# Side-chain substitutions in a minibinder against a SUMO-like protein

The target was small ubiquitin-related modifier 2-like, from Ipomoea.

Target sequence: MSGDDRMIELFILFHQDGIRSKVRCRRDKMTKILLVAYCDKKQLEYGDIRFLYEGKRLPVKKTPNEMGMKDGDEIEAFMNVQGGGLLAI

Starting binder sequence: NEEEEEDEEDEKLLVLFIKELRKRLKEAKNIKSKKERRKLVKKIIKETIHKFSKISPYVGRLAGQYFDEEEDDEEGYYILYQFLYDDFYDQ

Computed backbone of the complex, before any changes:
Amino acid sequence: MSGDDRMIELFILFHQDGIRSKVRCRRDKMTKILLVAYCDKKQLEYGDIRFLYEGKRLPVKKTPNEMGMKDGDEIEAFMNVQGGGLLAI
Amino acid sequence: NEEEEEDEEDEKLLVLFIKELRKRLKEAKNIKSKKERRKLVKKIIKETIHKFSKISPYVGRLAGQYFDEEEDDEEGYYILYQFLYDDFYDQ
């Protein structure tokens, strides 16, 4: 906890650009608002991004406490690749 | 009456909620006093939550949980503001 027992510091790594963003949030609150805000800040469409935690889809209805997250843990963000791009020559 | 489609519409409204917050919170960047800036941030977020809660109970519930409206937690409001405007969070 970054000096506040209610808070947790996490990182979101966007794999397309390799940039890690630090986020600070409540351990006992759902993360979805932060993920939507993250996408807005990066000018990404929320629906185009897949978030993973420990290699599995991040359960956006759970809190960090419910997921057993610790300070310094990482959420991985991936751009969902649309299949239509393969036909562009 | 539109309950069966609220997941998609609710997520669109959540995205719009965040975009509205970012737009309105720009005003707070110009406030020199940290104390007054925090007051304005809190005011803007609460007003925006109220606006979107009338349109989407989903947005109202999610924002209420995130911002801890029952405890009126000023730090929760300011943390989101800092995240939206603090370039230091990008590494």

All structures and binding outcomes here are computed predictions, with no affinity measurements behind them.

## V15I

The predicted binding outlook for V15I was neutral. In the starting design, which served as the reference, V15 of binder helix 1 only grazed target V36 and Y46. The longer isoleucine packed against Y46, but polar contacts disappeared elsewhere, including the salt bridge from binder E11 to target K32. The substitution was not kept.

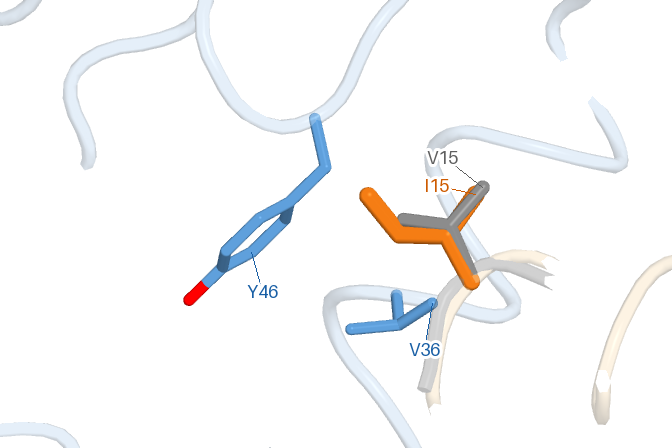
V15I beside target V36 and Y46, with the old side chain gray, the new one orange and target residues blue. In every panel, a dashed line is a polar contact in that particular model; the discussion ignores those that don't recur across predictions.

## L14F

L14F had no appreciable effect on predicted binding. The helix 1 leucine lay against target K32 and V36, and phenylalanine reached I33 as well. The binder shifted, however, and its K19 lost a salt bridge to target D40. The ring seemed to rearrange the interface without strengthening it, and L14 stayed.

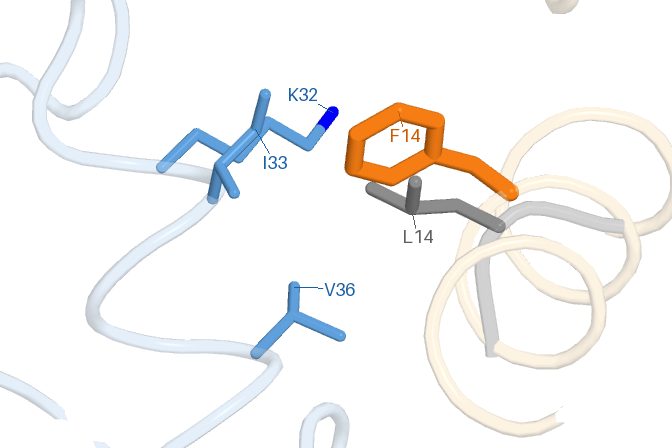
L14F with target K32, I33 and V36.

## L62F

L62F amounted to a predicted setback. Leucine and phenylalanine at this helix 3 position both packed against target M30, K32 and I33. The contacts offered no clear explanation, although a rigid ring may have fitted the same surface less comfortably.

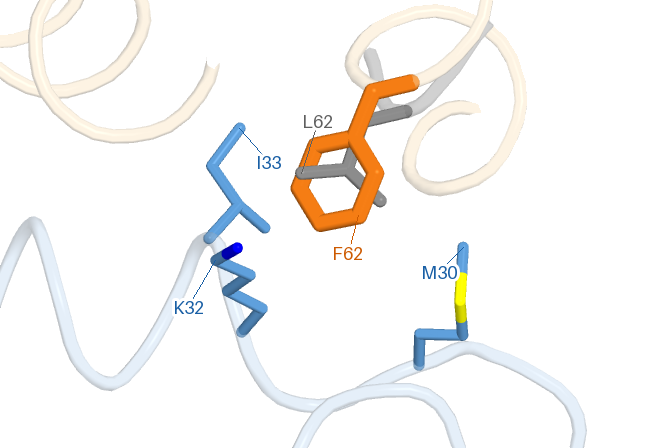
L62F with target M30, K32 and I33.

## E11K

Grafting E11K onto the reference loosened its modelled grip on the target. E11, in helix 1, had packed against target K32 and Y46 and formed a salt bridge with K32. Lysine retained only the Y46 contact. Replacing a complementary charge with a like charge probably accounted for the loss.

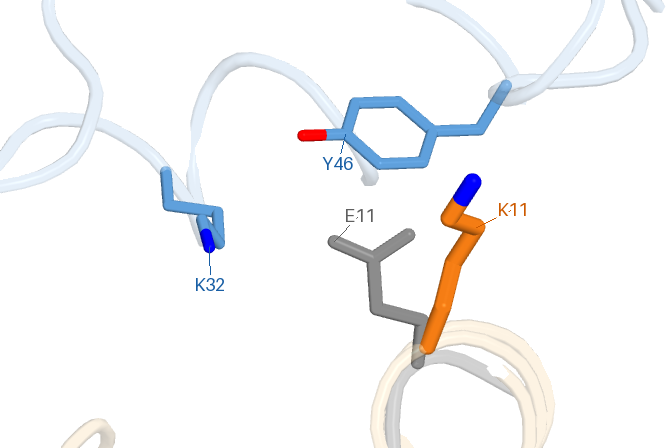
E11K with target K32 and Y46.

## E11Y

E11Y seemed to hurt predicted binding. Like lysine, tyrosine kept the contact with target Y46 and lost K32. Because an uncharged replacement also fared worse, the missing salt bridge was a likelier common cause than repulsion alone. The starting design remained the reference.

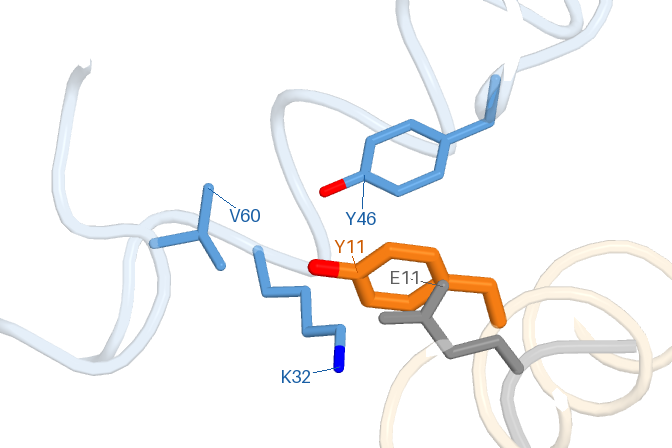
E11Y with target K32, Y46 and V60.

## L84Y

L84Y was judged a gain for predicted binding. The helix 4 leucine had rested on target A37. Tyrosine instead hydrogen-bonded to target D40 and packed against K41, plausibly because its hydroxyl suited a carboxylate and its ring suited a lysine's aliphatic stem. Elsewhere, binder I18 and I79 gained packing on target I33 and L34, respectively, while binder K19 and D68 lost salt bridges. This mutant became the reference.

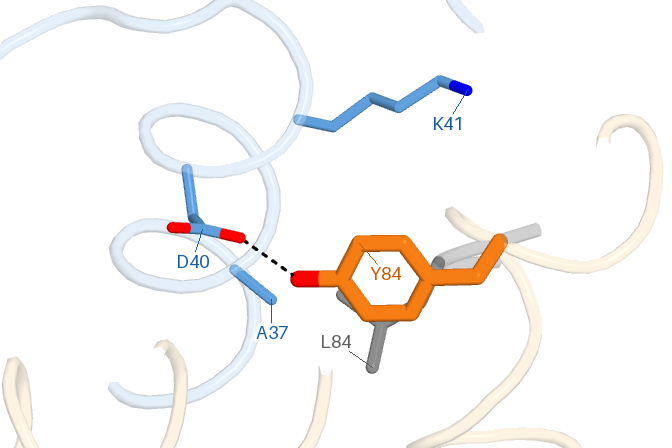
L84Y with target A37, D40 and K41.

## R22L, Y58N and D68N

For R22L, Y58N and D68N together, the computed outlook was negative. In helix 1, L22 packed on target A37 and D40 but could not reproduce arginine's salt bridge to D40. In helix 3, N58 lacked tyrosine's hydrogen bond to target K32. Loop position 68 had no stable contact before or after. The binder also moved, so the lost polar bonds were plausible causes but could not be assessed separately.

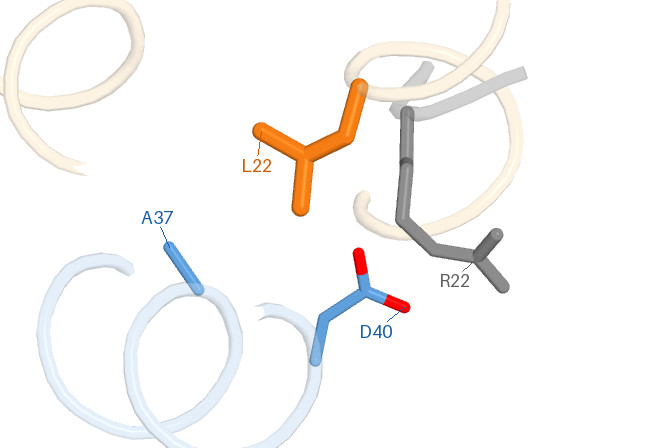
R22L with target A37 and D40, the old binder superposed on the new pose.

## L40F

L40F weakened predicted binding. Neither side chain at this helix 2 position maintained contact with the target, yet the salt bridge from binder E75 to target R24 vanished, as did packing of binder I18 on target I33. The effect was presumably indirect, perhaps through the binder's own packing.

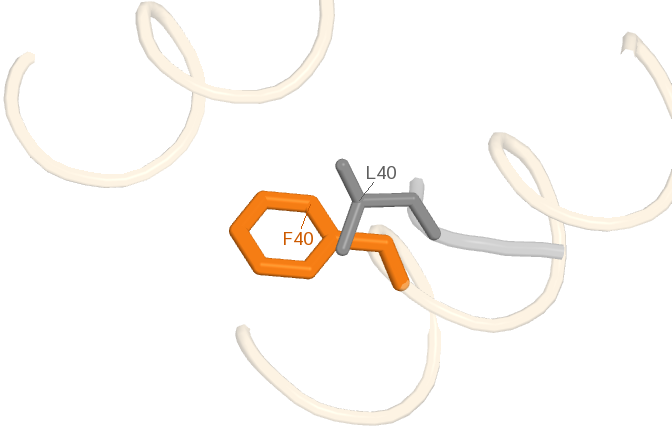
L40F, with no target residue near enough to draw.

## Y66R

In sum, Y66R was a setback in the model. Y66, in the loop after helix 3, had packed against target R26, K29 and I33 and hydrogen-bonded to the M30 backbone. Arginine merely brushed R26. A neutral ring could lie along these basic side chains, whereas an added positive charge was probably unwelcome.

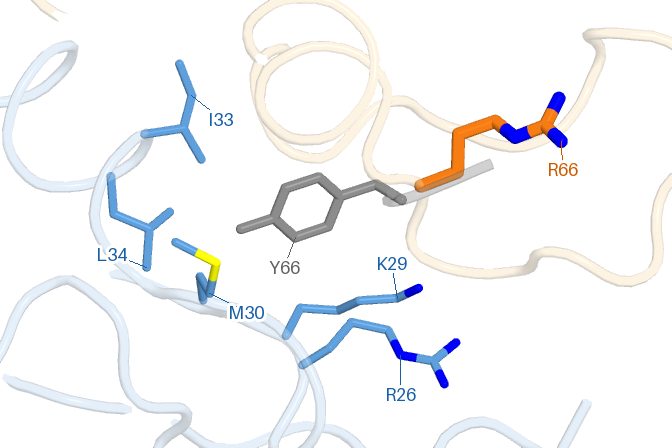
Y66R with target R26, K29, M30, I33 and L34.

## A63F

Introducing A63F reduced the reference's predicted hold on the target. The helix 3 alanine had lightly touched target I33, but phenylalanine made no lasting contact. Binder E75, I79 and Y84 all lost interactions, suggesting that the added bulk disturbed the seating of helix 4.

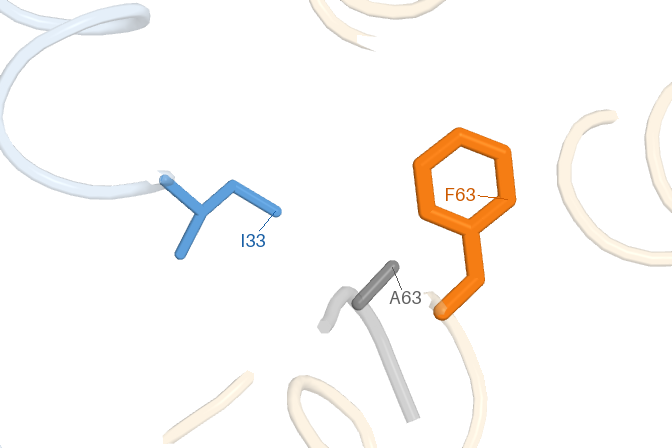
A63F with target I33.

## E11F, L14F and Y78F

The combination of E11F, L14F and Y78F appeared to hurt predicted binding severely. In the reference, E11 had paired with target K32, L14 had packed on I33 and V36, and Y78 of helix 4 had lain against R24. The mutant could not be placed reliably, so its contacts were unknown. Losing E11 fitted the earlier results, but the blame could not be apportioned.

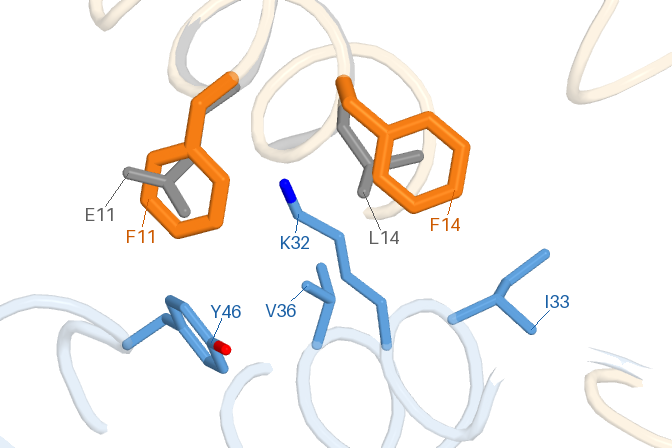
L14F and E11F with target K32, I33, V36 and Y46.

## Q65K, E75Y and Y84R

Together, Q65K, E75Y and Y84R counted as a loss for modelled binding. Q65 of helix 3 had engaged target K29 and the M30 backbone. E75 of helix 4 had packed on target M7 and paired with R24, while Y84 had held D40 and K41. The binder shifted, and none of the replacements kept a stable contact. Even R84 formed no salt bridge with target D40, a reminder that opposite charges also need suitable geometry.

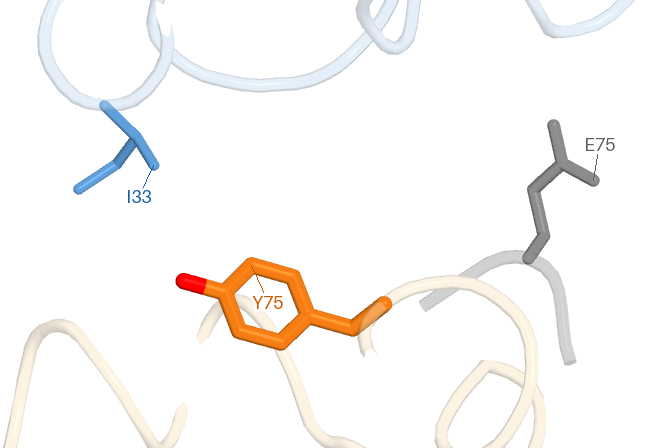
E75Y with target I33, the old binder superposed on the new pose.

## E3P, E69N and F83V

The predicted outlook for E3P, E69N and F83V was unfavorable. Position 3 in helix 1 and loop position 69 made no regular target contact in either design. F83 of helix 4 had packed against target V23, L34, A37, Y38 and K41, of which valine reached only A37 and K41. An underfilled hydrophobic site was the most apparent explanation, though it was not tested alone.

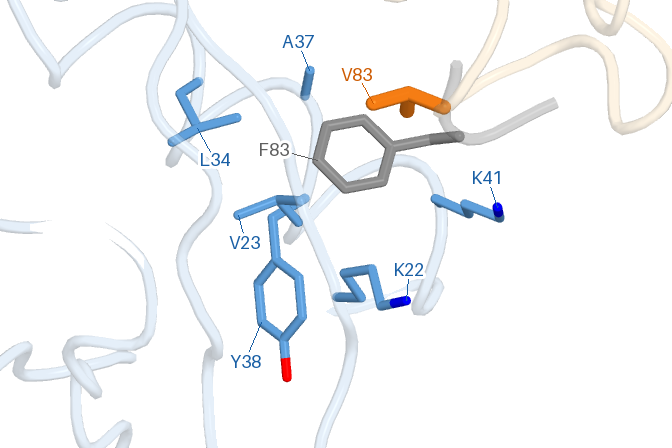
F83V with target K22, V23, L34, A37, Y38 and K41.

## V15I, I18V and D90N

V15I, I18V and D90N jointly improved predicted binding. I15 added target Y46 to its packing on V36. One helical turn away, the smaller V18 gave up target I33 but retained V36, A37 and D40. Position 90, near the binder's C terminus, had no persistent contact either way, and binder K19 regained its salt bridge to target D40. V15I alone had been neutral in the starting design, so the gain may have depended on its companions or on the Y84 background. All three substitutions entered the reference.

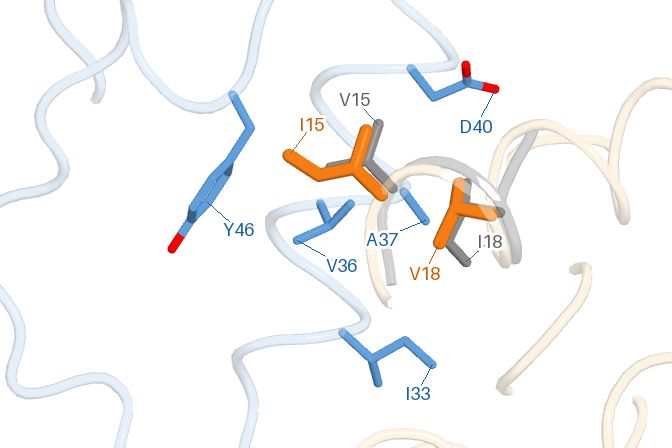
I18V and V15I with target I33, V36, A37, D40 and Y46.

## K19R

K19R came out as a neutral change in the predictions. The helix 1 lysine had formed a salt bridge with target D40, which arginine scarcely touched. That bridge therefore seemed dispensable, consistent with its loss in the improved L84Y mutant. K19 was retained.

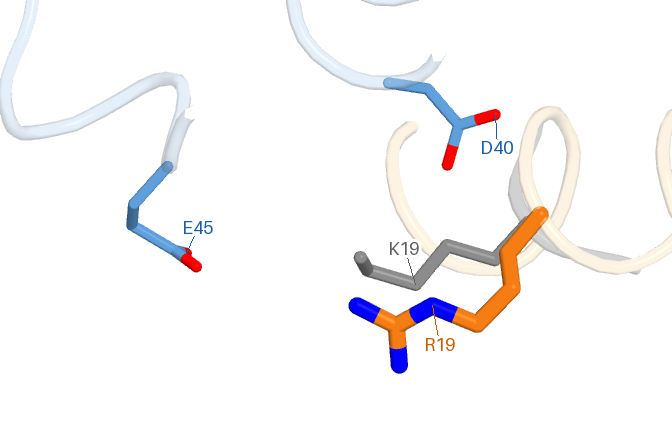
K19R with target D40 and E45.

## Q65Y, I79L and F83V

Adding Q65Y, I79L and F83V to the reference greatly loosened its computed grip. Y65 kept a backbone hydrogen bond to target K29 but lost glutamine's packing there and its bond to M30. In helix 4, L79 no longer packed on target M7 and L34, and V83 only skimmed K41. Binder Q82 also let go of target V23 and R24. The combined changes apparently undermined the hydrophobic anchorage of helix 4.

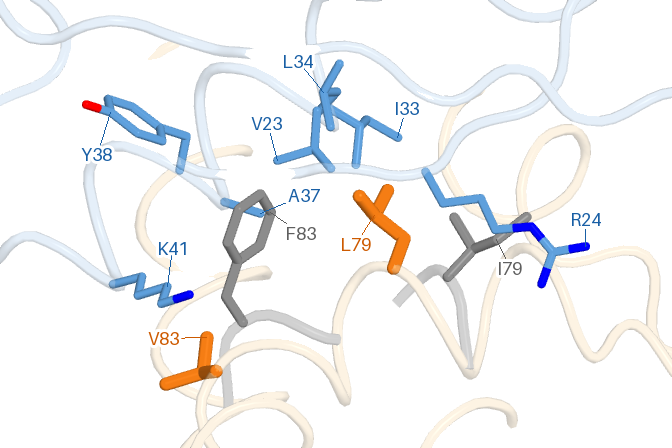
F83V and I79L with target V23, R24, I33, L34, A37, Y38 and K41.

## D7L, E75V and F83Y

D7L, E75V and F83Y together seemed to hurt binding in the model. In helix 1, L7 made glancing contact with target K61, where aspartate had made no steady one. V75 kept target M7 but forfeited the salt bridge to R24. Y83 preserved most of phenylalanine's packing but lost target Y38. Either the missing charge or a hydroxyl in a largely nonpolar site could have contributed.

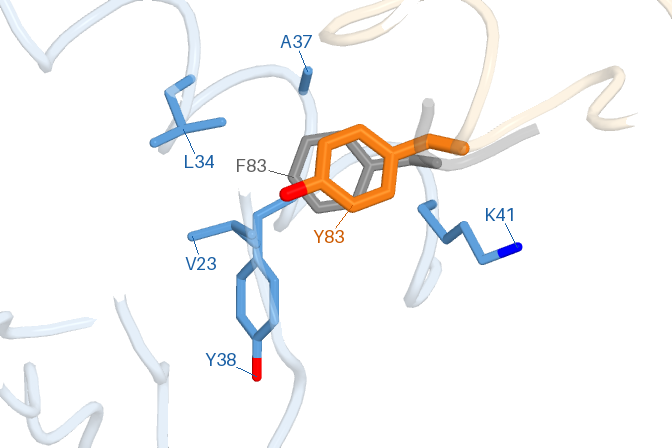
F83Y with target V23, L34, A37, Y38 and K41.

## Y58I, E75V and I79F

Y58I, E75V and I79F registered as a large loss for predicted binding. Position 58 gave up a marginal contact with target K32, and V75 again could not pair with R24. F79 lost isoleucine's packing on target M7 and L34 and only brushed I33. As with leucine earlier, a differently shaped hydrophobic residue failed to reproduce the fit of I79, although both came with other substitutions.

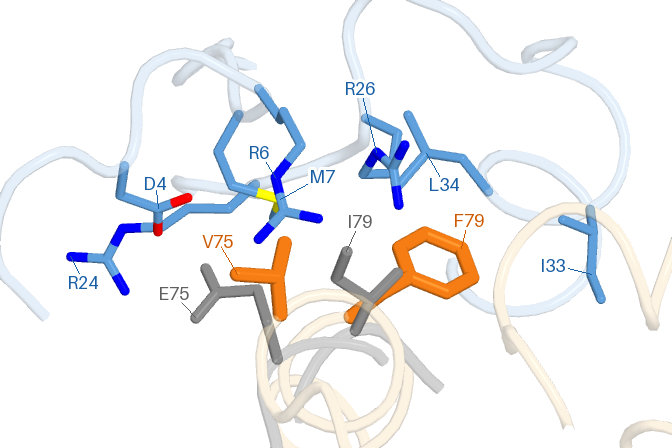
I79F and E75V with target D4, R6, M7, R24, R26, I33 and L34.

## L16E

The modelled binding outlook for L16E was positive. Neither residue at this helix 1 position held a target contact. Elsewhere, binder D87 gained a salt bridge to target K41, while K19 lost its bridge to D40. Glutamate may have suited a solvent-facing position or complemented the target's many basic residues, but no direct contact explained the gain. The mutant became the reference.

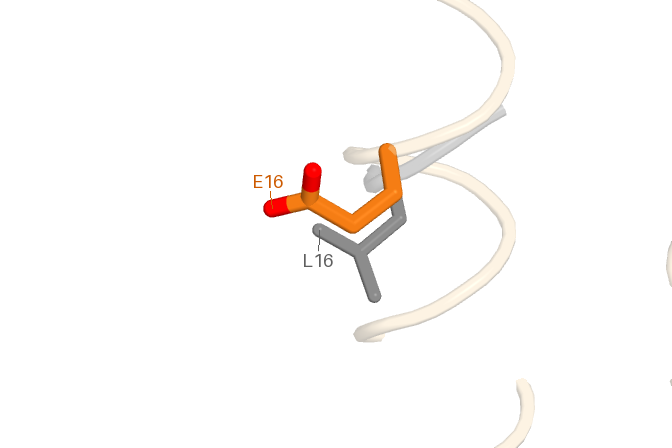
L16E, with no target residue close enough to show.

## The final design

The best design carried V15I, L16E, I18V, L84Y and D90N. It was predicted to bind far better than the starting design, with a confidently modelled interface.

Final binder sequence: NEEEEEDEEDEKLLIEFVKELRKRLKEAKNIKSKKERRKLVKKIIKETIHKFSKISPYVGRLAGQYFDEEEDDEEGYYILYQFYYDDFYNQ

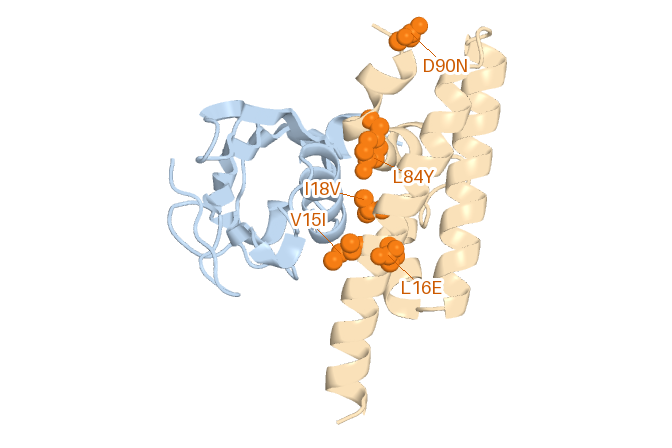
The final complex, with the target pale blue, the binder pale orange and the substituted side chains as orange spheres.

## What the predictions favored

The predictions favored closely fitted hydrophobic side chains around the target helix bearing I33, L34, V36 and A37. From binder helix 4, F83 lay against target V23, L34, A37, Y38 and K41, while I79 covered M7, C25 and L34. Every mutant altering either position fared worse, although none altered them alone. Helix 1 supplied aliphatic packing through L14, I15 and V18, and helix 3 placed L62 on target M30.

Around this core, the models preferred complementary charges: binder E11 with target K32 and, on less direct evidence, binder E75 with target R24 and binder R22 with target D40. Tyrosine suited mixed polar and nonpolar surfaces, with binder Y84 against target D40 and K41, and binder Y66 against target R26, K29 and I33. Binder Q65 added hydrogen bonding to the target backbone.

The changes to avoid, by these predictions, were removing the acid at binder position 11, putting a positive charge at 66, shrinking F83, reshaping I79, and introducing phenylalanine at 40, 62 or 63. Extra bulk alone was no route to tighter predicted binding, and positions without target contacts still mattered, as L40F and L16E showed in opposite directions.